Redesigning a nanobody against a Colwellia integrase

The target was a site-specific integrase from an unclassified Colwellia, possibly a single domain of it.

Target sequence: MNISTHFDPALRQRINEDMSLRKLATKTQISYIRAINRLCEYLQHSPENITHEELREFQLFLVNDGSSGTTINSMISGLKFLYQTTLDKPQTVSKLSYIPVARNLPIVLA

Starting nanobody, numbered sequentially rather than by an antibody scheme: QVQLVESGGGVVQPGRSLRLSCAASGSISGLKSEGWYRQAPGKQRELVASILVLTGRTNYADSVKGRFTISRDNSKNTMYLQMNSLKPEDTAVYYCYAKVPTLGPGGDISNYDYWGQGTQVTVSS

Predicted complex (target, then binder):
Amino acid sequence: MNISTHFDPALRQRINEDMSLRKLATKTQISYIRAINRLCEYLQHSPENITHEELREFQLFLVNDGSSGTTINSMISGLKFLYQTTLDKPQTVSKLSYIPVARNLPIVLA
Amino acid sequence: QVQLVESGGGVVQPGRSLRLSCAASGSISGLKSEGWYRQAPGKQRELVASILVLTGRTNYADSVKGRFTISRDNSKNTMYLQMNSLKPEDTAVYYCYAKVPTLGPGGDISNYDYWGQGTQVTVSS
Repeated sequence: MNISTHFDPALRQRINEDMSLRKLATKTQISYIRAINRLCEYLQHSPENITHEELREFQLFLVNDGSSGTTINSMISGLKFLYQTTLDKPQTVSKLSYIPVARNLPIVLA
Repeated sequence: QVQLVESGGGVVQPGRSLRLSCAASGSISGLKSEGWYRQAPGKQRELVASILVLTGRTNYADSVKGRFTISRDNSKNTMYLQMNSLKPEDTAVYYCYAKVPTLGPGGDISNYDYWGQGTQVTVSS
């Protein structure tokens, strides 16, 4: 994963510290950093300066790209962590909703 | 891979109107935004107007607010700039512009910027 030039190293360190303080699983930490990095590259500016419309457009971009609902919701979780926890801007993501994911019951044989 | 073709430029008197068109073709999947930039002689290229393809949200430079209107016909993949009440300071080459972010195989995002060839707009008495 190439780190976006718009993902400030100081911000990345703060996010890592916040995740460590909450003992998030290693896979979760990787997923959150990946989500935030993708947002930074999409925006072409610091995520600290995001607008509500830009965030809405990013979510639509992910949906229209054909990414799975599970993948998109994992990225949404990372974005919620960034704004709610590290940046203390919960209103930025107050309308960022998870998308529906179909769940198929496993086929049980005998 | 996106091709942009402008039309509609010309020479007009102050106070008159022009309508620019930009037709997009090629690999237009994932088109994030389109817009118009302009460059007057001796000046840097500046944003005039932009439109977000998925939501229709628009943005305008202060110098053109209330006079210019950007719109898009998604069925024709064509963008328009209606320029009313033209002033001599609007004289410039106008460039159609598109931004296409893509997800690569590793999930990395790449941004591609596409430009038209430009169309001259001259406003003089």

All structures and binding outcomes here are computed predictions, with no experiments behind them.

Round 1. The first swap put methionine in place of Leu52, a CDR2 residue of the nanobody that only grazed the target's Glu57. Predicted binding was stronger than for the starting design, and the variant became the parent. Met52 lay against Glu57, and the nanobody's Arg57 gained a salt bridge to that same glutamate. The longer, more flexible side chain probably reached a surface that leucine could not quite cover.

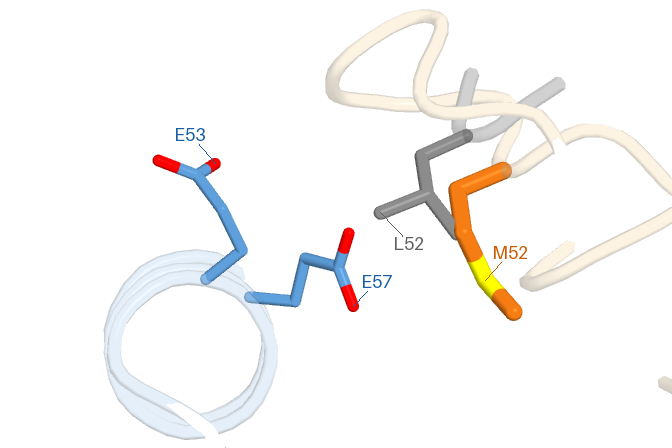
Methionine in place of Leu52, with the old side chain gray, the new one orange and the target's Glu53 and Glu57 blue. Here and below, any dashes link polar atoms that lie close in one sampled model; some don't hold up in repeat predictions, and the text doesn't count them.

Round 2. Leucine went in place of Thr55, a CDR2 residue that rested against the target's Glu57 and hydrogen-bonded to it. The swap hurt predicted binding and was dropped. Leu55 still touched Glu57 but had no hydroxyl to offer, which may explain the loss. Elsewhere, the nanobody's Arg57 came away from the target's Glu53, and its Asp108 lost a hydrogen bond to the backbone of the target's Asn2.

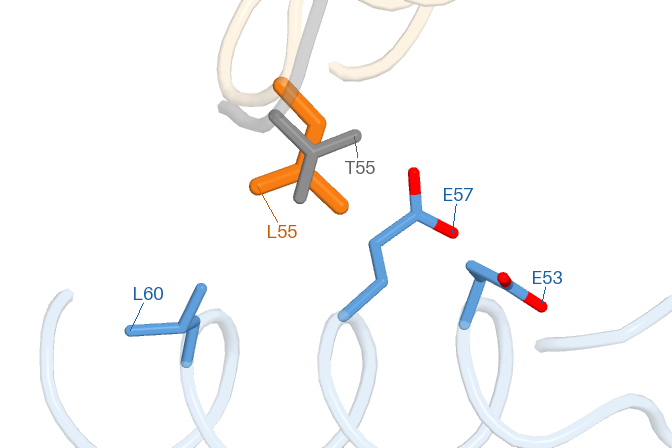
Leucine in place of Thr55, with the target's Glu53, Glu57 and Leu60.

Round 3. Next came leucine in place of Asp108, the CDR3 residue bonded to the backbone of the target's Asn2. This compromised predicted affinity, so the aspartate stayed. Leu108 leaned on Asn2 without a hydrogen bond, and a greasy side chain was presumably a poorer match for this polar spot at the target's N-terminus.

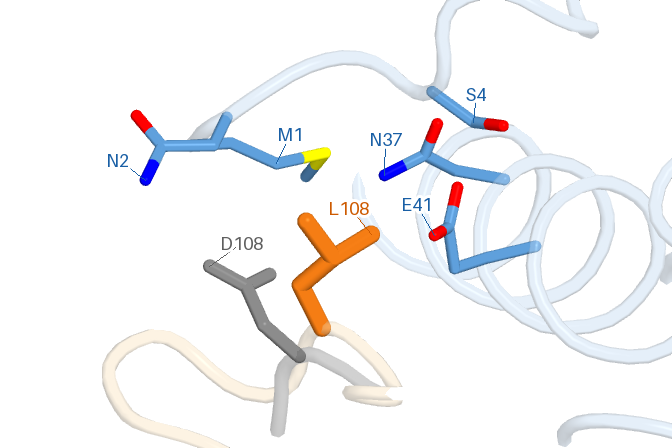
Leucine in place of Asp108, with the target's Met1, Asn2, Ser4, Asn37 and Glu41.

Round 4. Valine was tried in place of Ile28, a CDR1 residue with no lasting contact with the target. Modelled binding strength seemed about level with the parent's, and the parent was kept. Val28 also stayed clear of the target, so trimming a carbon here probably changed little at the interface.

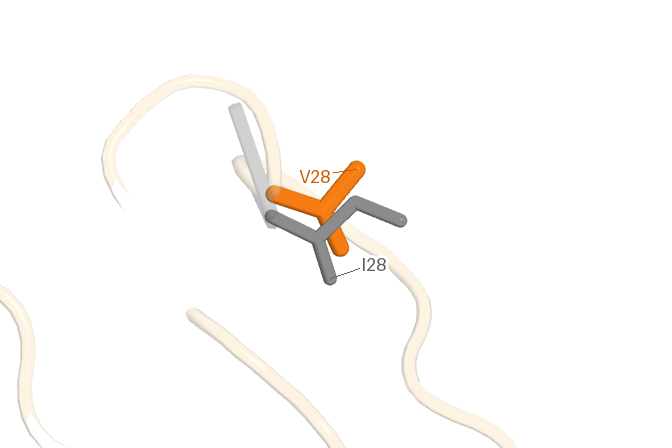
Valine in place of Ile28, with no target residue near enough to draw.

Round 5. Proline went in place of Gly107 in CDR3, whose backbone hydrogen-bonded to the target's Arg38. The swap hurt predicted binding badly and was rejected. The variant could not be placed reliably on the target, leaving no new contacts to read. Proline restricts the backbone and lacks an amide hydrogen, so it may have disrupted the turn that met Arg38.

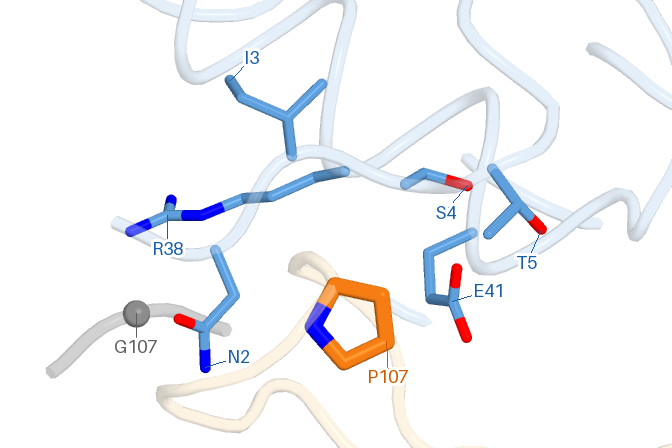
Proline in place of Gly107, laid onto the parent's pose, with the target's Asn2, Ile3, Ser4, Thr5, Arg38 and Glu41.

Round 6. This round put serine in place of Lys32, a CDR1 residue that lay along the target's Tyr42 and hydrogen-bonded to its backbone. Predicted affinity suffered, and the lysine was retained. Ser32 made no steady contact with the target. It was most likely too short, since lysine supplied both a hydrocarbon stem to rest on the tyrosine and an amine to reach the main chain.

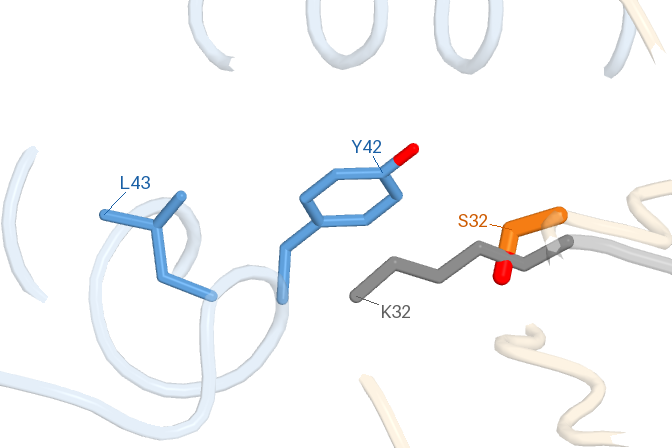
Serine in place of Lys32, with the target's Tyr42 and Leu43.

Round 7. Four swaps came together: phenylalanine in place of Leu54 and leucine in place of Thr55 in CDR2, and valine in place of both Pro101 and Asn111 in CDR3. On the target, Leu54 had touched Leu60, Thr55 had bonded to Glu57, Pro101 had sat against Tyr42 and Phe61, and Asn111 had bonded to the Glu41 backbone while touching Gln44. Predicted binding was weaker than the parent's, and the set was discarded. Phe54 now met the target's Glu57, Phe61 and Asn64, Leu55 met Glu53 and Glu57, Val101 kept the proline's partners, and Val111 touched Glu41 and Gln44. The backbone of the nanobody's Gly106 gained a hydrogen bond to the target's Arg38. However, the hydrogen bonds from nanobody positions 32, 55 and 111 vanished, as did Met52's contact and Arg57's salt bridge with the target's Glu57. The new packing apparently did not repay those losses, though no single swap could be blamed.

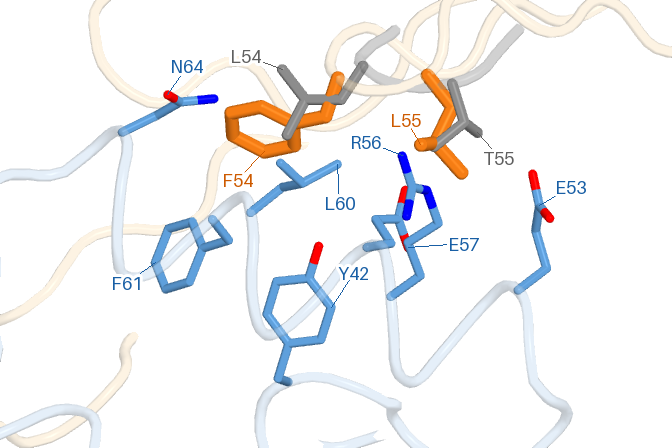
Phenylalanine in place of Leu54 and leucine in place of Thr55, with the target's Tyr42, Glu53, Arg56, Glu57, Leu60, Phe61 and Asn64.

Round 8. Lysine was tried in place of Thr55, the CDR2 hydrogen-bond partner of the target's Glu57. It hurt predicted binding severely, and the parent stood. No dependable binding geometry emerged, so contacts could not explain the result. A positive charge might seem well suited to the target's Glu53 and Glu57, but its Arg56 and the nanobody's own Arg57 were also nearby and may have repelled it.

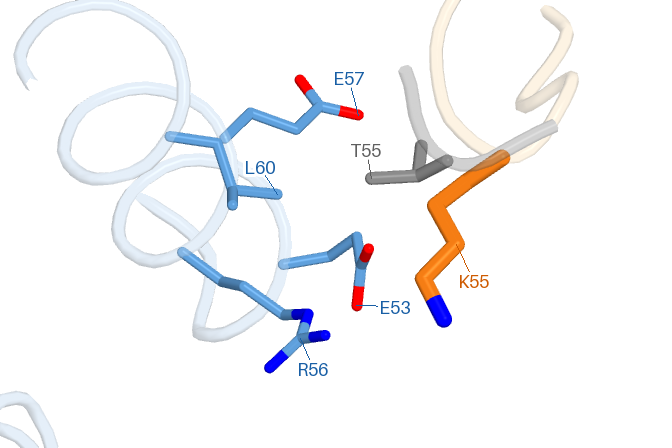
Lysine in place of Thr55, with the target's Glu53, Arg56, Glu57 and Leu60.

Round 9. Arginine went in place of Thr102, a CDR3 residue that just brushed the target's Phe61. The swap left predicted affinity about the same and was not adopted. Arg102 found no steady partner, suggesting that this side chain pointed mostly toward solvent.

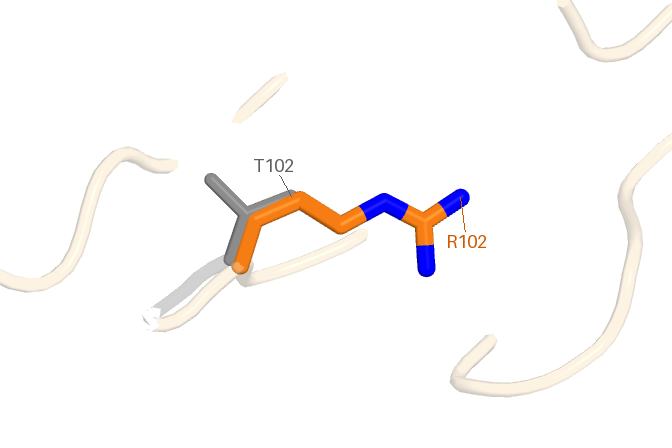
Arginine in place of Thr102, with no target residue near enough to draw.

Round 10. Valine in place of Pro101 was now tested alone, at the CDR3 position that sat against the target's Tyr42 and Phe61. Modelled binding strength came out higher than the parent's, and this variant took over. Val101 touched the same aromatic residues, while the nanobody's Asp108 lost its bond to the target's Asn2 backbone, so the contacts did not explain the gain. Perhaps the branched side chain fitted the rings better, or removing proline let the loop relax. The swap had also been in the weaker set of round 7, showing how a combination can hide a useful change.

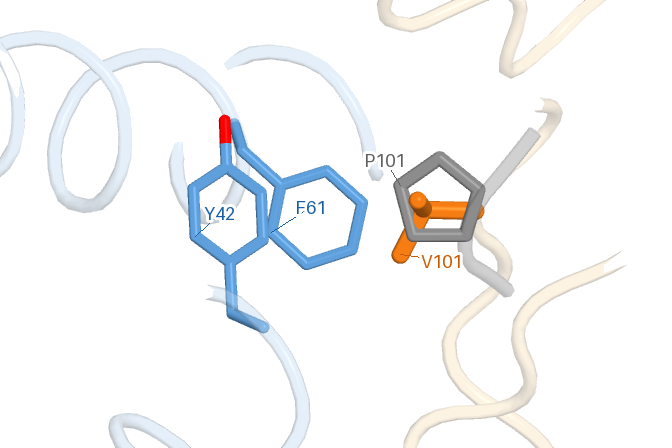
Valine in place of Pro101, with the target's Tyr42 and Phe61.

Round 11. Arginine in place of Thr102 was tried on the new parent, where the threonine still only skimmed the target's Phe61. It neither helped nor hurt predicted binding appreciably, and the parent was unchanged. Arg102 made the same glancing contact, as one would expect at the rim of an interface.

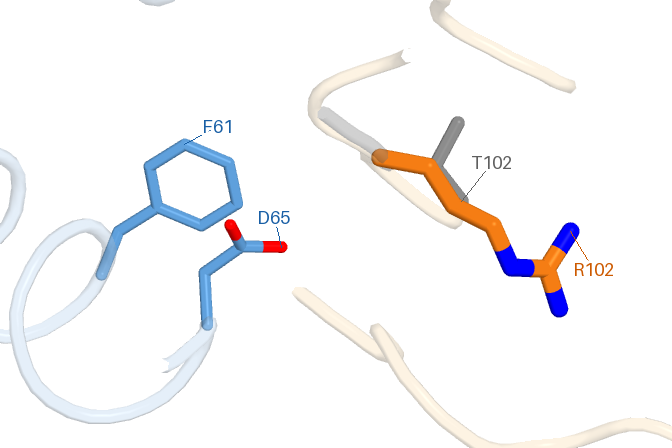
Arginine in place of Thr102, with the target's Phe61 and Asp65.

Round 12. This round combined asparagine in place of Lys32, isoleucine in place of Leu54, arginine in place of Thr55 and valine in place of Leu103. The old residues, spread over all three CDRs, had contacted the target's Tyr42, Leu60, Glu57 and Asp65 respectively, with Lys32 and Thr55 making hydrogen bonds. Predicted affinity fell sharply, and none of the swaps was kept. The complex could not be modelled with confidence. Shortening residue 32 and putting a positive charge at 55 echoed rounds 6 and 8, which made them plausible suspects, but their effects were not separated here.

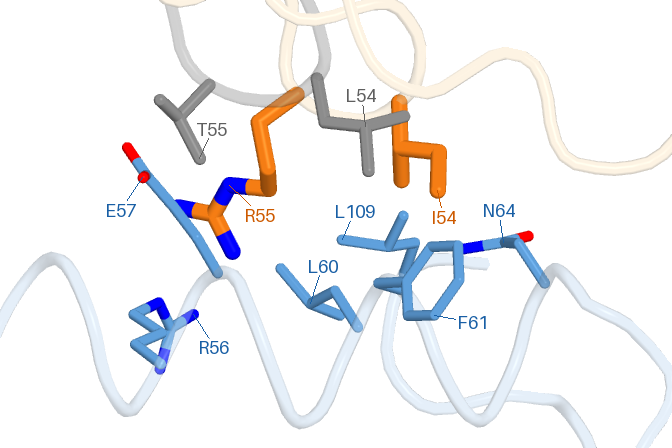
Arginine in place of Thr55 and isoleucine in place of Leu54, with the target's Arg56, Glu57, Leu60, Phe61, Asn64 and Leu109.

Round 13. Aspartate went in place of Asn111, the CDR3 residue that hydrogen-bonded to the backbone of the target's Glu41 and touched Gln44. Predicted binding was far weaker than the parent's, so the asparagine stayed. Asp111 bonded to Gln44 but lost the link to Glu41. Asparagine can donate a hydrogen bond to a backbone carbonyl, whereas aspartate cannot, and it also brought negative charge near a glutamate. That repulsion might be why the drop exceeded the one in round 7, where neutral valine lost the same bond.

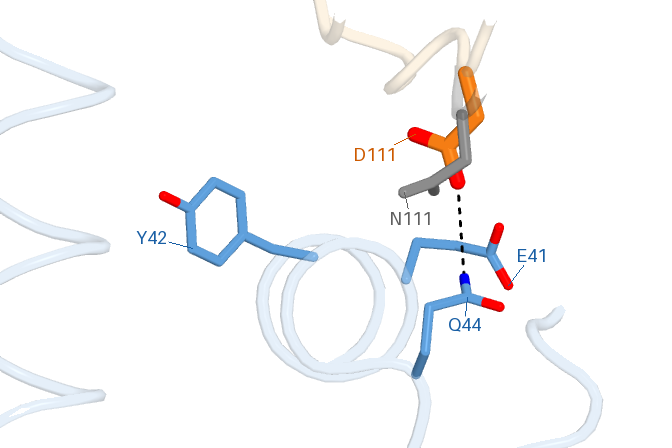
Aspartate in place of Asn111, with the target's Glu41, Tyr42 and Gln44.

Round 14. The swaps were arginine in place of Met52, leucine in place of Thr55, arginine in place of Thr102 and aspartate in place of Gly104. In CDR2, Met52 and Thr55 had both touched the target's Glu57, the threonine also with a hydrogen bond. In CDR3, Thr102 had grazed the target's Phe61 and Gly104 had no steady partner. Together the swaps helped predicted binding, and all four passed into the new parent. Arg52 formed a salt bridge with the target's Glu57, Leu55 spread across Glu53, Arg56 and Glu57, and Leu54 also reached Glu57. Arg102 still only brushed Phe61, and Asp104 made no stable contact. The nanobody's Arg57 gave up its bridge to Glu57 and its packing against Glu53, pairing with Glu53 by charge instead, and Ile109 left the target's Tyr42. Leu55 had been unfavorable alone in round 2, so one reading is that Arg52 satisfied Glu57 and made the threonine's hydroxyl dispensable. No variant isolated that effect.

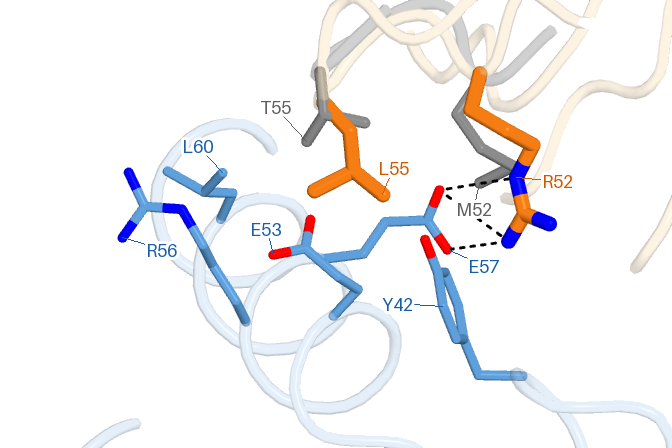
Leucine in place of Thr55 and arginine in place of Met52, with the target's Tyr42, Glu53, Arg56, Glu57 and Leu60.

Round 15. Valine in place of Ile28 was tried on this parent, whose CDR1 isoleucine likewise had no steady contact with the target. Predicted affinity was essentially unchanged, and the isoleucine remained. Val28 again engaged nothing on the target, consistent with a position outside the interface.

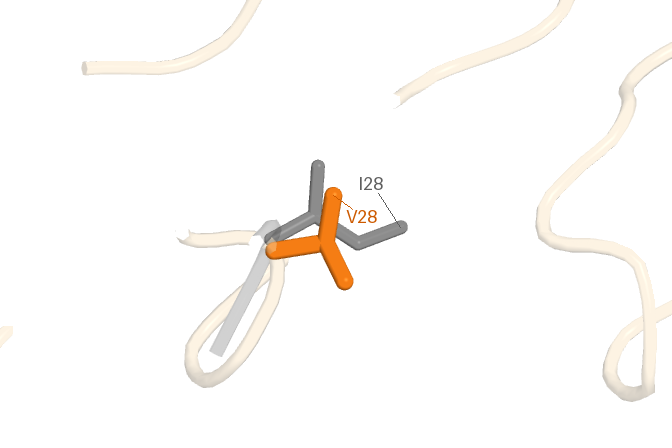
Valine in place of Ile28, with no target residue close enough to show.

Round 16. In CDR2, arginine went in place of Leu54, tryptophan in place of Leu55 and lysine in place of Arg57, along with serine in place of Gly107 in CDR3. On the target, Leu54 had covered Glu57, Leu60 and Phe61, Leu55 had covered Glu53, Arg56 and Glu57, Arg57 had paired with Glu53, and the Gly107 backbone had bonded to Arg38. Modelled binding strength fell far below the parent's, and the set was rejected. Arg54 held only the target's Leu60, Trp55 shifted to Glu53 and Glu54, and Lys57 had no steady partner. Ser107 kept the backbone bond to Arg38 and added a side-chain bond. Elsewhere, the nanobody's Leu103 gained contact with the target's Asp65, while Asp108 lost a hydrogen bond to Asn2. The loosened CDR2 contacts seemed the likeliest cause, although the swaps could not be judged individually.

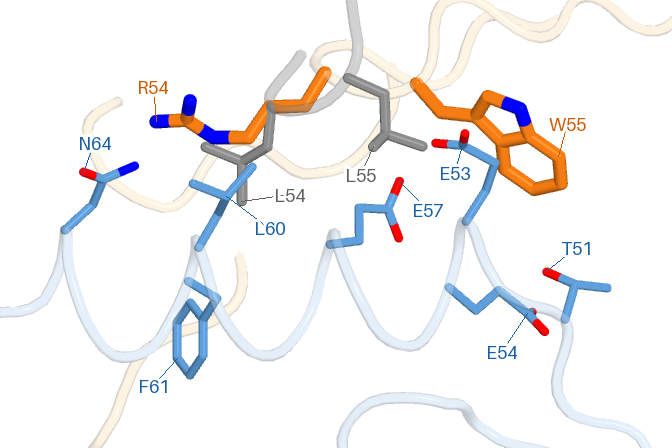
Tryptophan in place of Leu55 and arginine in place of Leu54, with the target's Thr51, Glu53, Glu54, Glu57, Leu60, Phe61 and Asn64.

The best design overall came from round 14 and differed from the start at Arg52, Leu55, Val101, Arg102 and Asp104. Its interface was modelled with confidence, and it was predicted to bind far better than the starting nanobody.

Final sequence: QVQLVESGGGVVQPGRSLRLSCAASGSISGLKSEGWYRQAPGKQRELVASIRVLLGRTNYADSVKGRFTISRDNSKNTMYLQMNSLKPEDTAVYYCYAKVVRLDPGGDISNYDYWGQGTQVTVSS

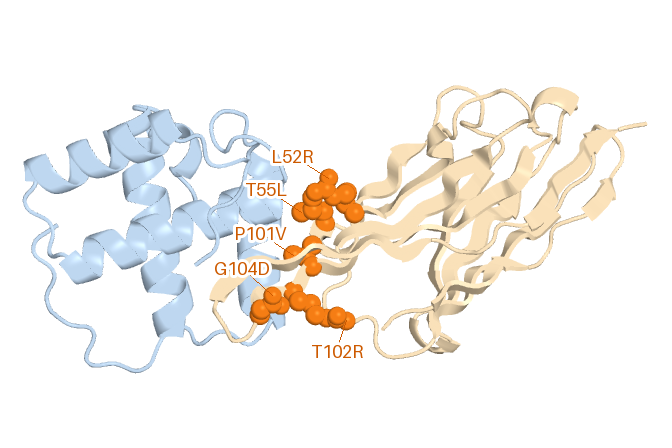
The whole final complex, with the target pale blue, the nanobody pale orange and the side chains that differ from the start as orange spheres.

The predictions favored a binder that covered the target's helical face around Tyr42, Leu60 and Phe61 with aliphatic side chains and answered the flanking polar groups. In the nanobody, Leu54, Val101 and Ile109 supplied that cover, with valine preferred to proline at 101, and Leu103 and Ile109 also rested against the target's Arg38. The target's Glu57 and Glu53 were met by arginines at nanobody positions 52 and 57. Position 55 favored threonine while residue 52 was methionine, and leucine there featured in a gain only in the set that included Arg52.

Around that core, the models favored a long hydrogen-bond donor at 32 for the target's Tyr42 backbone, a neutral donor at 111 for its Glu41 backbone, aspartate over leucine at 108 near its Asn2, and glycine over proline at 107 beside its Arg38. The swaps at 28 and 102 made little difference. The changes to avoid, by these predictions, were proline at 107, a short side chain at 32, an acid at 111 and a positive charge at 55, with bulkier residues at 54 and 55 also suspect, though those were tried only in combination.